Mutating an antibody Fv against a DUF3037 domain protein

The target is a DUF3037 domain-containing protein from Actinomycetes, possibly one domain of a longer chain. Its site combines short helices, strands and loops, with charged side chains beside nonpolar patches.

Target sequence: MSTHLSPSLGFDYALLQAVPRVDRGERINVGALLYCKQADFLAAEIHIDAARLRALDPEVDLTGVTDALEAIRAICAGDPKAGQAGAGTLRSRFGWLTAPRSAVVQTGPVHGGLTADPTAELARLMNRLVR

Starting Fv: VH: QVQLQQSDAELVKPGASVKISCKASGYSFTSFAMHWVKQKPEQGLEWIGYIQPAYGQTKYNEKFKGKATLTADKSSSTAYMQLNSLTSEDSAVYFCKMSYPDYWGQGTTLTVSS VL: DIVMTQSQKFMSTSLGNRVSVTCKASQNVDNYLAWFQQKPGQSPKTLIYSATNRKSGVPDRFTGSGSGTDFTLTINNVQSEDLAEYFCQQSDDTPYTFGGGTKLEIK

Here is the predicted structure of the unmutated complex.
Amino acid sequence: MSTHLSPSLGFDYALLQAVPRVDRGERINVGALLYCKQADFLAAEIHIDAARLRALDPEVDLTGVTDALEAIRAICAGDPKAGQAGAGTLRSRFGWLTAPRSAVVQTGPVHGGLTADPTAELARLMNRLVR
Amino acid sequence: QVQLQQSDAELVKPGASVKISCKASGYSFTSFAMHWVKQKPEQGLEWIGYIQPAYGQTKYNEKFKGKATLTADKSSSTAYMQLNSLTSEDSAVYFCKMSYPDYWGQGTTLTVSS
Amino acid sequence: DIVMTQSQKFMSTSLGNRVSVTCKASQNVDNYLAWFQQKPGQSPKTLIYSATNRKSGVPDRFTGSGSGTDFTLTINNVQSEDLAEYFCQQSDDTPYTFGGGTKLEIK
């Protein structure tokens, strides 16, 4: 069955990565962030495998990691509780979220691609690269 | 094929509220923002705002903040625009449109008359 | 706000001619520009998206060109059914503003 939408859209994505010990720099993928300007789409999906994360650092603060990821989702949504970080344009919020920083949850490099369906693309990235 | 089906024309009195619907089919409703556009006779088109159904996120033209409220129901693939405190200046044809590729609804004529 | 200017409000032409409708943005909008056709009493219909891409079902006599600030919709071999108003709209930055429109008359 063919899709009704023929045009492909440019998108940018970055993985969301837990870095339990920032000084060690070891990381595990815990989500993905996707921006598609022409669809006015900015969203994040989250998946934490607690066993894998604890194998990396038995003393990891799972509540802290979860709270940081939910803050990222709030920024994507432009939720008022995200404060100034959630107040900008979609592009500026993506830029803020993907800026390099030393934190327990970080974004990986920004990658580009083409998709006909940003929601399906984000789910595909989650299945291939996170879960 | 992509189709945006809007609700019927409305005749309302000043001070009332109205809620216009836009039912989408033929594409992934959550992947694309739904935009709303106002057109008065012999005047240009004005962008009102959009709603991105994935999170219910909205963006408004400052001119329409407080006037328009955008919502969406993912289960029915339907976007809504509520217009409050209606005056004769709100009499227009209102369109929904998909952000990309651009598909347009058929329009909903709103007449505000005392 | 980004101002979209269509300098010609009216254009008149004959069947079979080539016409060009222009649209200028007050700042760079890259290729985030669309062209719409609106016939009297009807809703707008998308002709061109991303400045140059013809929407499925639109005759190939319609072409879009330009990027940045200067955009052109060209109609080759004008037909009687092309009697309409033509609008541009930028989608680079909110509010996503429209041009004032160009009415095409066919003699």
């Amino acid at each position: 069955m063919s899709t009704h939408l023929s045009p492909s859209l440019g998108f940018d994505y970055a993985l969301l990565q837990a870095v339990p010990r920032v000084d060690r720099g070891e990381r595990i993928n815990v989500g993905a962030l996707l921006y598609c300007k022409q669809a006015d789409f900015l969203a994040a999906e989250i998946h934490i495998d607690a066993a894998r994360l604890r194998a990396l650092d038995p003393e990891v603060d799972l509540t802290g990691v979860t709270d940081a990821l939910e803050a990222i989702r709030a920024i994507c949504a432009g939720d008022p509780k995200a404060g100034q970080a959630g107040a900008g344009t979609l592009r500026s919020r993506f830029g803020w979220l993907t800026a390099p920083r030393s934190a327990v949850v970080q974004t990986g490099p920004v990658h580009g691609g083409l998709t006909a369906d940003p929601t399906a693309e984000l789910a595909r990235l989650m299945n291939r690269l996170v879960r | 094929q992509v189709q945006l089906q809007q609700s019927d024309a409305e005749l309302v009195k000043p001070g009332a509220s109205v809620k216009i619907s836009c039912k989408a089919s033929g594409y992934s409703f959550t992947s694309f923002a739904m935009h709303w556009v106002k057109q008065k006779p012999e005047q240009g088109l004005e962008w009102i705002g959009y709603i991105q159904p994935a999170y219910g996120q909205t963006k408004y033209n400052e001119k329409f903040k407080g006037k328009a409220t955008l919502t969406a129901d993912k289960s029915s693939s339907t976007a809504y625009m509520q217009l409050n405190s209606l005056t004769s200046e709100d009499s227009a044809v209102y369109f929904c449109k998909m952000s990309y590729p651009d598909y347009w609804g058929q329009g909903t004529t709103l007449t505000v008359s005392s | 706000d980004i101002v979209m200017t269509q300098s010609q409000k009216f254009m008149s032409t004959s069947l079979g001619n080539r016409v060009s409708v222009t649209c200028k943005a007050s700042q760079n909008v890259d290729n985030y520009l669309a062209w719409f056709q609106q016939k009297p009493g009807q809703s707008p219909k998308t002709l061109i998206y991303s400045a140059t891409n013809r929407k499925s079902g639109v005759p190939d006599r319609f072409t879009g060109s330009g990027s940045g600030t200067d955009f052109t919709l060209t109609i080759n071999n004008v037909q009687s059914e092309d009697l309409a108003e033509y609008f541009c709209q930028q989608s680079d930055d909110t509010p996503y503003t429209f041009g004032g429109g160009t009415k095409l008359e066919i003699k």

The structures here are models, and every effect on binding comes from a computational score, not an experiment. Heavy-chain residues carry H:, light-chain residues L:, and target residues no prefix; numbering is sequential along each chain. Each step mutates the template, the best design so far, and is compared with it. Mutations come in pairs, so their separate effects remain uncertain.

1. H:Phe32Val with H:Tyr100Met leaves computed binding about level. In CDR-H1, the phenylalanine lies against Leu5, Leu9, Ala39 and Pro118, while the smaller valine reaches only Ala39. In CDR-H3, methionine keeps the tyrosine's contacts with Leu9 and Gln38 but loses Pro7. New contacts nearby, such as H:Tyr55 with Phe41, may compensate. The template stays.

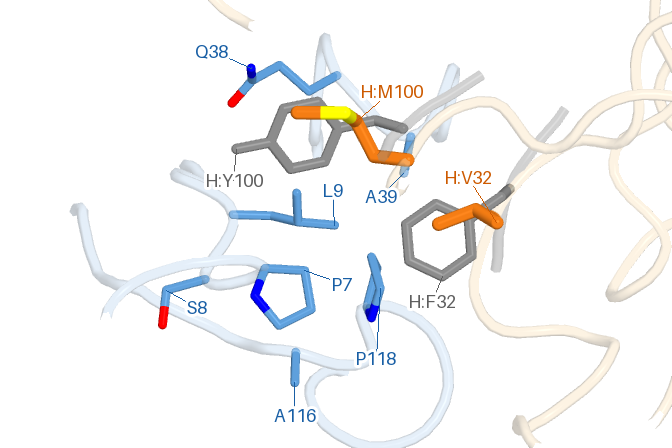
H:Phe32Val and H:Tyr100Met near Leu9, Gln38, Ala39 and Pro118, with old side chains gray, new ones orange and target residues blue. In every panel, a dashed line is a polar contact in that particular model; the text goes by what most predictions agree on, which may be fewer bonds.

2. With H:His35Asp and L:Asp92Ser, computed binding goes down sharply. The histidine's hydrogen bond to Asp40 gives way to two neighboring negative charges. In CDR-L3, serine keeps a backbone hydrogen bond to Lys37 but cannot keep the salt bridge. Both changes plausibly spoil the charge match, and the Fv shifts on the target. The pair is dropped.

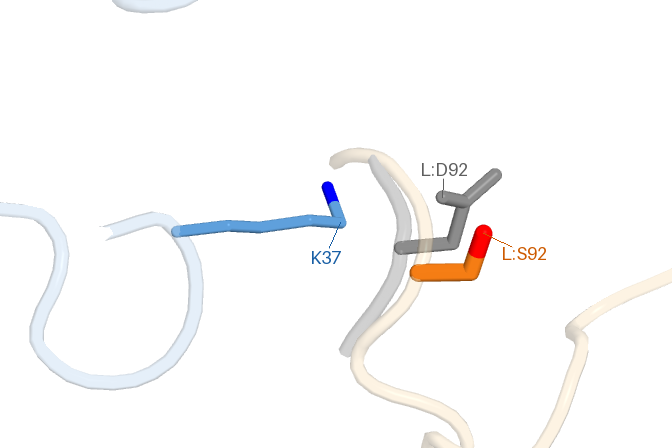
L:Asp92Ser beside Lys37.

3. H:Ser99Thr and L:Tyr32Ile send computed binding far down. The CDR-H3 serine only grazes Gln38, Ala39 and Asp40, and threonine makes no lasting contact. In CDR-L1, the tyrosine rests against Lys37 and Gln38, packing that isoleucine largely loses. A flat ring probably suits these long side chains better. Neither mutation is kept.

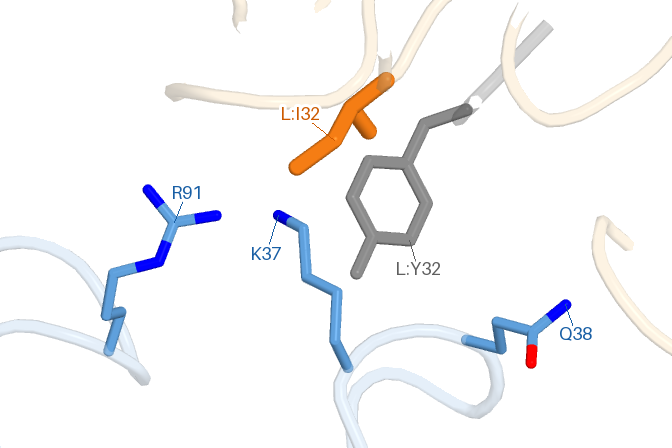
L:Tyr32Ile with Lys37, Gln38 and Arg91.

4. Computed binding goes down with H:Tyr50Gly and H:Ser99Asn. Glycine removes a CDR-H2 ring that lies against Asp40, while asparagine only brushes that residue. Lost packing around the aspartate is a likely cost, and the template is unchanged.

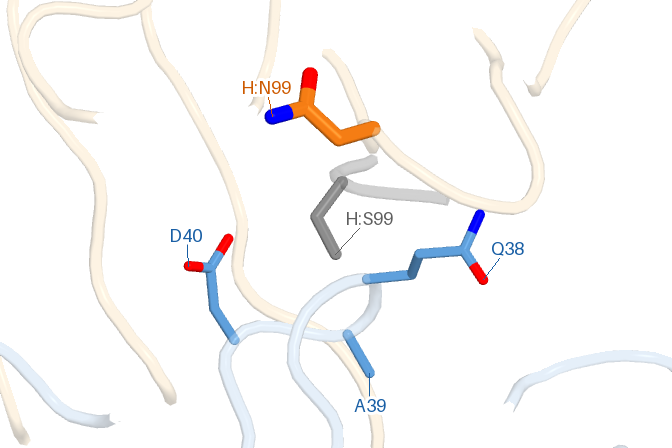
H:Ser99Asn near Gln38, Ala39 and Asp40.

5. H:Tyr27Val plus L:Tyr32Arg brings a large fall in computed binding. Valine loses the CDR-H1 tyrosine's contact with Leu5. Arginine still touches Lys37 but leaves Gln38, and its positive charge may sit poorly beside the lysine. The Fv changes position, and the pair is discarded.

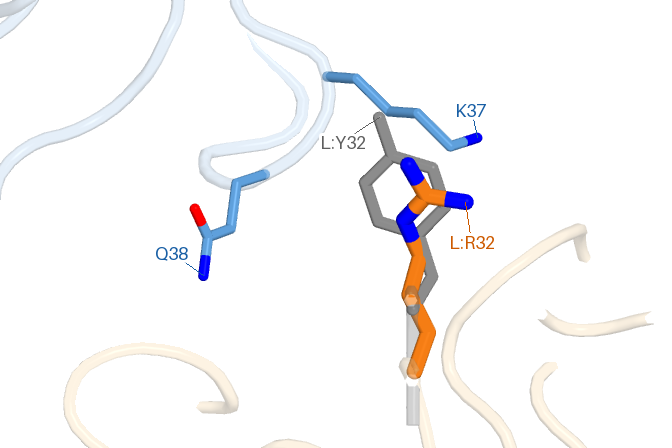
L:Tyr32Arg beside Lys37 and Gln38.

6. After H:Tyr50Arg and L:Tyr32His, computed binding goes down. Arginine preserves the packing on Asp40 and adds a salt bridge, but histidine holds only Lys37, again losing Gln38. An attractive new charge pair does not ensure a net gain, and both tyrosines remain.

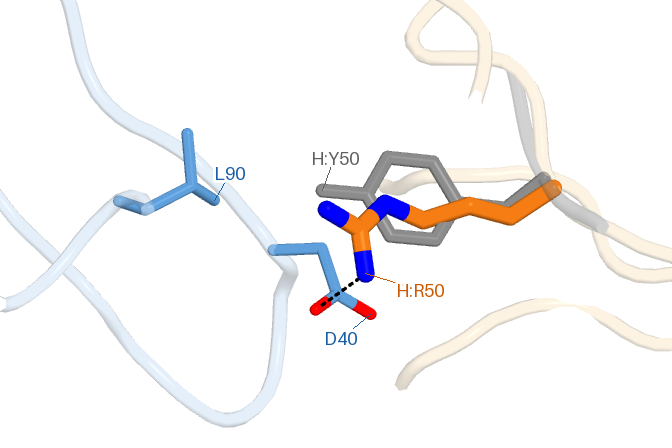
H:Tyr50Arg with Asp40 and Leu90.

7. Combining H:Ser31Gly with H:Gln52Phe takes computed binding steeply down. In the template, the serine hydrogen-bonds to Asp117 and Thr119 and touches Pro118, while the CDR-H2 glutamine bonds to the Ala39 backbone. Neither replacement has a side chain capable of those bonds, but the variant cannot be placed reliably, so its contacts are unknown. It is set aside.

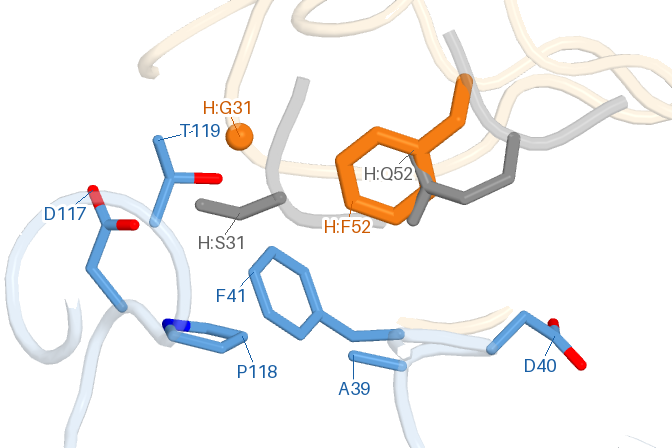
H:Ser31Gly and H:Gln52Phe near Ala39, Asp40, Phe41, Asp117 and Thr119.

8. H:Gly26Ala with H:Tyr55Arg lowers computed binding greatly. The CDR-H1 glycine has no regular target contact, whereas the CDR-H2 tyrosine packs against Ala43, Arg73, Cys76 and Ala77 and bonds to the Ala44 backbone. A positive charge near Arg73 could be unfavorable, though no dependable model of the complex emerges. The template stands.

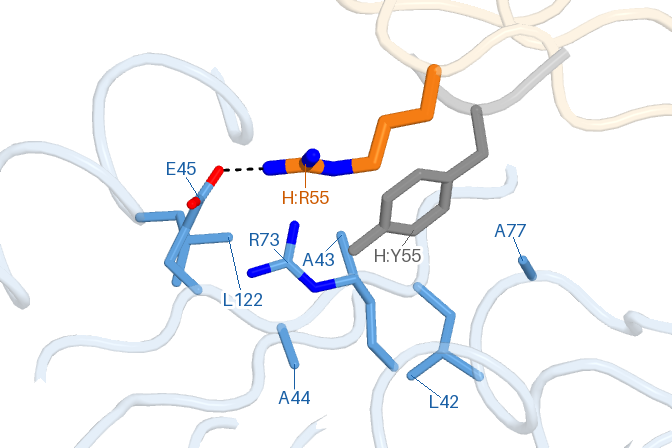
H:Tyr55Arg near Ala43, Ala44, Arg73 and Ala77.

9. With H:Ser31Gly and H:His35Arg, computed binding goes up. Glycine gives up the serine's side-chain bonds and only skims Ala39, Phe41, Pro118 and Thr119. Arginine turns the hydrogen bond with Asp40 into a salt bridge, the likelier source of the gain. Since this glycine can be tolerated, suspicion in step 7 shifts toward H:Gln52Phe. Both mutations enter the template.

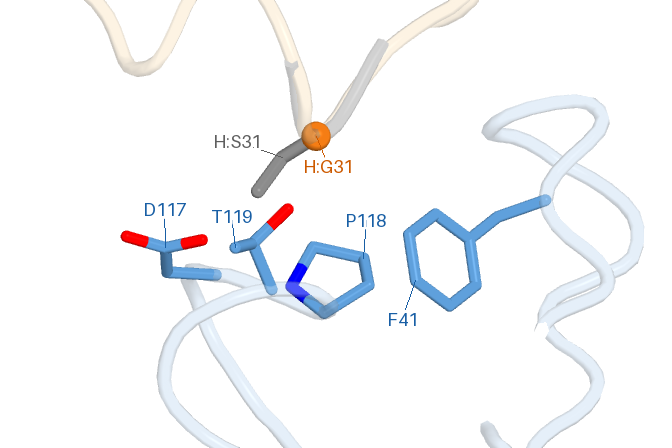
H:Ser31Gly near Phe41, Asp117, Pro118 and Thr119.

10. H:Tyr55Asn and L:Asp93Tyr raise computed binding. Asparagine gives up Ala43 and the Ala44 backbone bond, keeps Ala77, and hydrogen-bonds to the Leu42 backbone. Its smaller size may let CDR-H2 settle: H:Gln52 gains a bond to the Asp40 backbone, and H:Gln57 touches Leu90 and bonds to Arg93. In CDR-L3, the aspartate grazes Thr89 and tyrosine finds no consistent partner. This variant becomes the template.

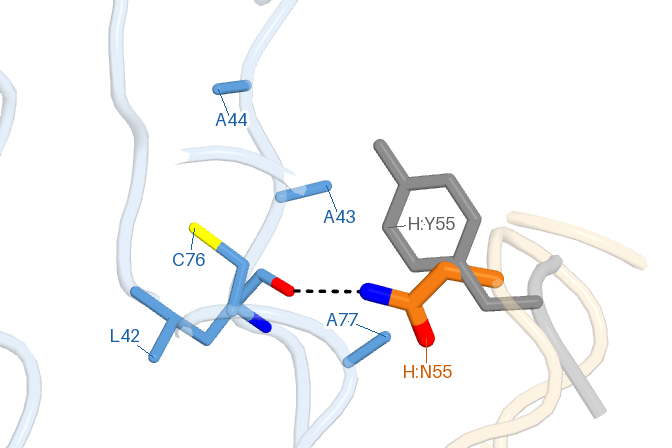
H:Tyr55Asn with Leu42, Ala43, Ala44 and Ala77.

11. Computed binding goes down with H:Arg35Tyr and H:Gln57Trp. Tyrosine reduces the Asp40 salt bridge to a hydrogen bond. Tryptophan spreads over Ala77, Gly78, Leu90 and Arg93 but loses the glutamine's bond to Arg93, while H:Gln52 trades its Ala39 and Asp40 backbone bonds for one to Leu42. Broader packing apparently fails to repay the polar losses, and the pair is dropped.

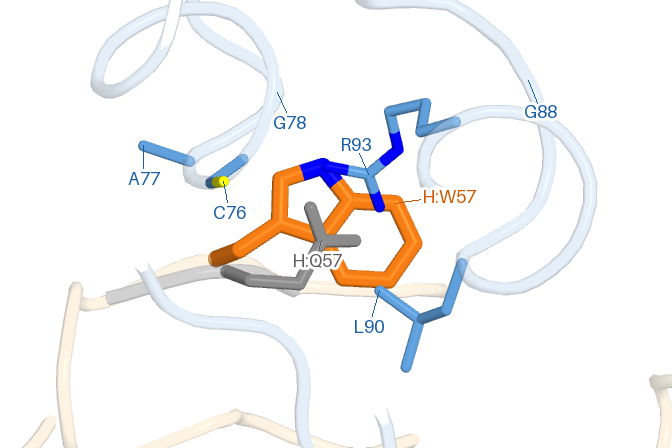
H:Gln57Trp with Ala77, Gly78, Leu90 and Arg93.

12. H:Ser28Ile together with H:Tyr100Arg drives computed binding far down. Isoleucine cannot reproduce the CDR-H1 serine's hydrogen bond to Asp117, and arginine puts a charge where tyrosine lies against Leu9 and Gln38. Either could hurt, but the variant's placement is too uncertain to tell. Neither is retained.

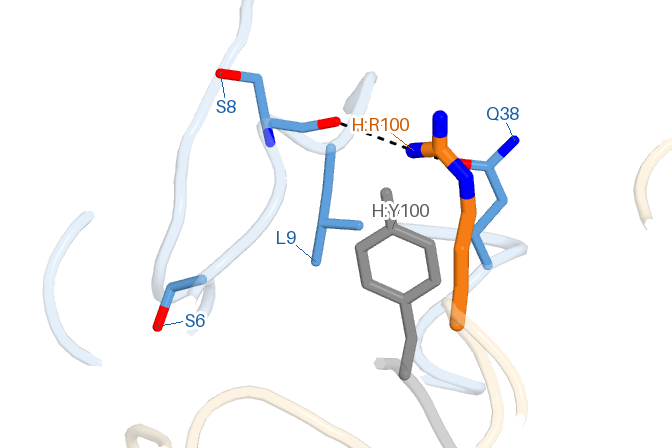
H:Tyr100Arg near Ser6, Ser8, Leu9 and Gln38.

13. Under H:Thr30Asn and H:Pro101His, computed binding holds roughly steady. In CDR-H1, asparagine keeps its backbone bond to Thr119 but replaces the threonine's side-chain bond with packing. In CDR-H3, histidine touches Leu5, where proline only grazes Ser6. These small trades may cancel, and the template stays.

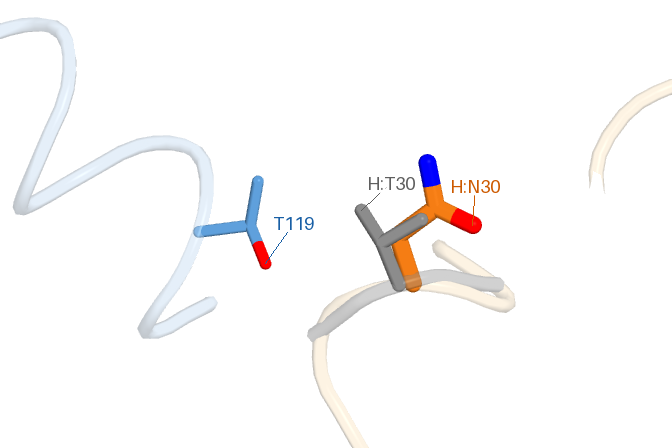
H:Thr30Asn beside Thr119.

14. H:Asn55Gly and L:Ser56Phe cut computed binding sharply. Glycine loses both the Leu42 backbone bond and Ala77, and H:Gln57 lets go of Leu90 and Arg93. In CDR-L2, phenylalanine reaches His4, where serine has no stable contact, but this seems poor compensation. Smallness alone appears insufficient at H:55. The pair is discarded.

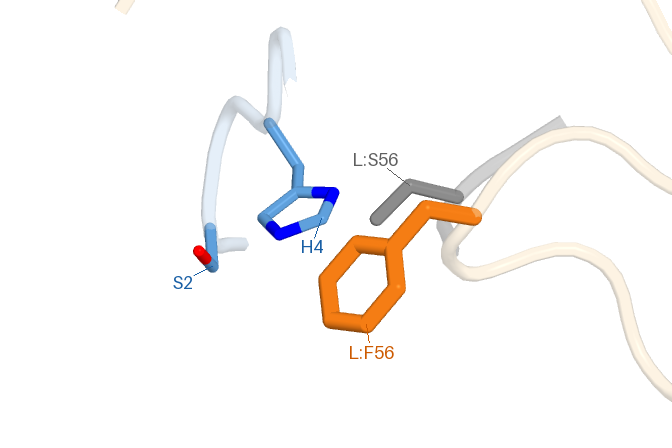
L:Ser56Phe near Ser2 and His4, with the old binder laid onto the new pose.

15. With H:Gly31Pro and H:Tyr100Pro, computed binding goes down a long way. In this template, the glycine backbone bonds to Thr119; proline instead packs against Asp117 and Pro118. The neighboring bonds from H:Ser28 to Asp117 and H:Thr30 to Thr119 also vanish. The second proline keeps Leu9 and swaps Gln38 for Ala39. Proline's rigid backbone may distort these loops, and neither mutation is kept.

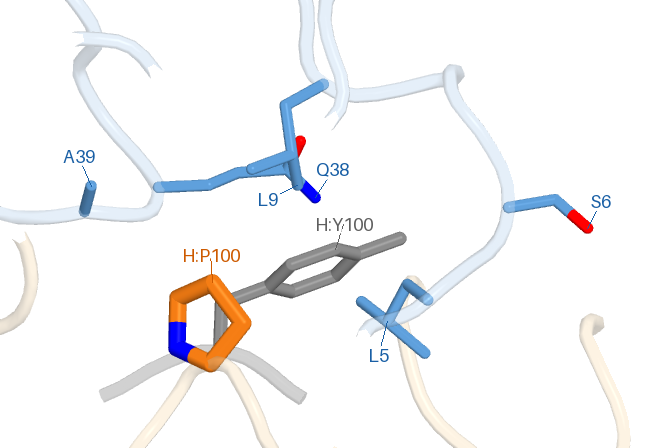
H:Tyr100Pro near Leu9, Gln38 and Ala39.

16. Computed binding goes up with H:Ala33Ser and L:Asp30Glu. In CDR-H1, serine preserves the alanine's backbone pairing with Ala39 and packing on Asp40, while its hydroxyl adds bonds to the Ala39 backbone and to Asp40. Neither acid at L:30, in CDR-L1, makes lasting contact, although L:Tyr93 now rests on Thr89. The hydroxyl is the more plausible cause, and both mutations join the template.

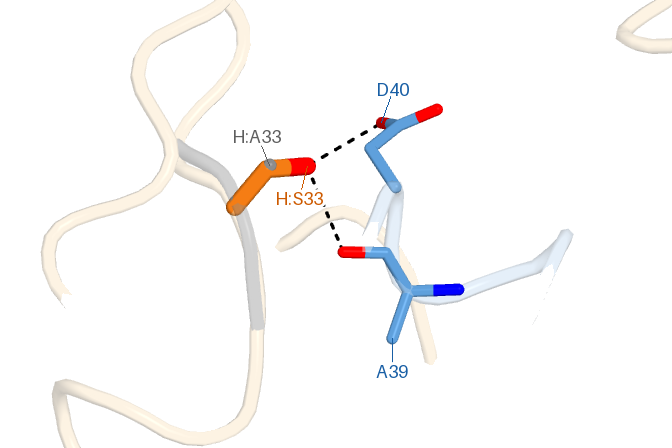
H:Ala33Ser beside Ala39 and Asp40.

17. H:Arg35His with L:Tyr32Gln produces a steep drop in computed binding. The pair removes the arginine, which here bonds to the Gln38 backbone as well as pairing with Asp40, and the ring lying on Lys37 and Gln38. Both losses could matter, but no trustworthy binding arrangement is found. The template is unchanged.

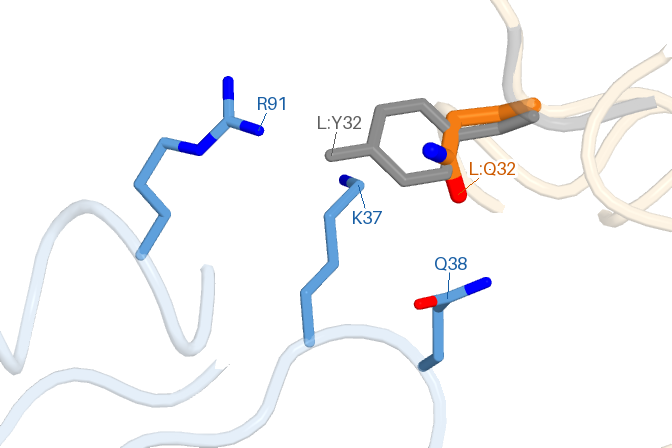
L:Tyr32Gln near Lys37, Gln38 and Arg91, with the variant laid onto the earlier design's pose.

The best design is the template from step 16, carrying H:Ser31Gly, H:Ala33Ser, H:His35Arg, H:Tyr55Asn, L:Asp30Glu and L:Asp93Tyr. Its computed binding is far above that of the starting Fv, and its interface is predicted with confidence.

Final Fv: VH: QVQLQQSDAELVKPGASVKISCKASGYSFTGFSMRWVKQKPEQGLEWIGYIQPANGQTKYNEKFKGKATLTADKSSSTAYMQLNSLTSEDSAVYFCKMSYPDYWGQGTTLTVSS VL: DIVMTQSQKFMSTSLGNRVSVTCKASQNVENYLAWFQQKPGQSPKTLIYSATNRKSGVPDRFTGSGSGTDFTLTINNVQSEDLAEYFCQQSDYTPYTFGGGTKLEIK

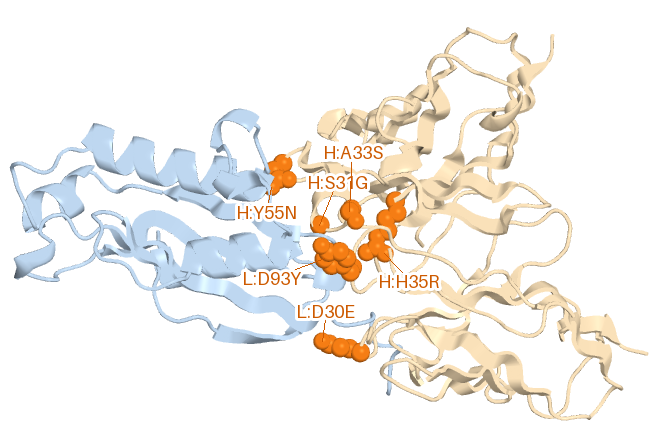
The whole final complex, with the target pale blue, the binder pale orange and side chains that differ from the start as orange spheres.

The predictions favor a binder centered on the stretch from Lys37 to Leu42. Asp40 is best served by a positive charge at H:35, a small hydroxyl at H:33, and tyrosines at H:50 and L:96. Lys37 suits an acid at L:92, and tyrosine at L:32 covers both Lys37 and Gln38; every variant replacing that ring lowers computed binding, though always alongside another mutation.

In CDR-H2, the models favor amides at H:52, H:55 and H:57, which bond to exposed target backbone and Arg93. H:Ser28, H:Thr30 and the backbone of H:Gly31 hold Asp117 and Thr119. H:Phe32 and H:Tyr100 cover the patch around Leu9, where valine and methionine together are tolerated.

The predictions argue against an acid facing Asp40, a positive charge at L:32, arginine or glycine at H:55, prolines at H:31 and H:100, and added bulk that displaces hydrogen bonds.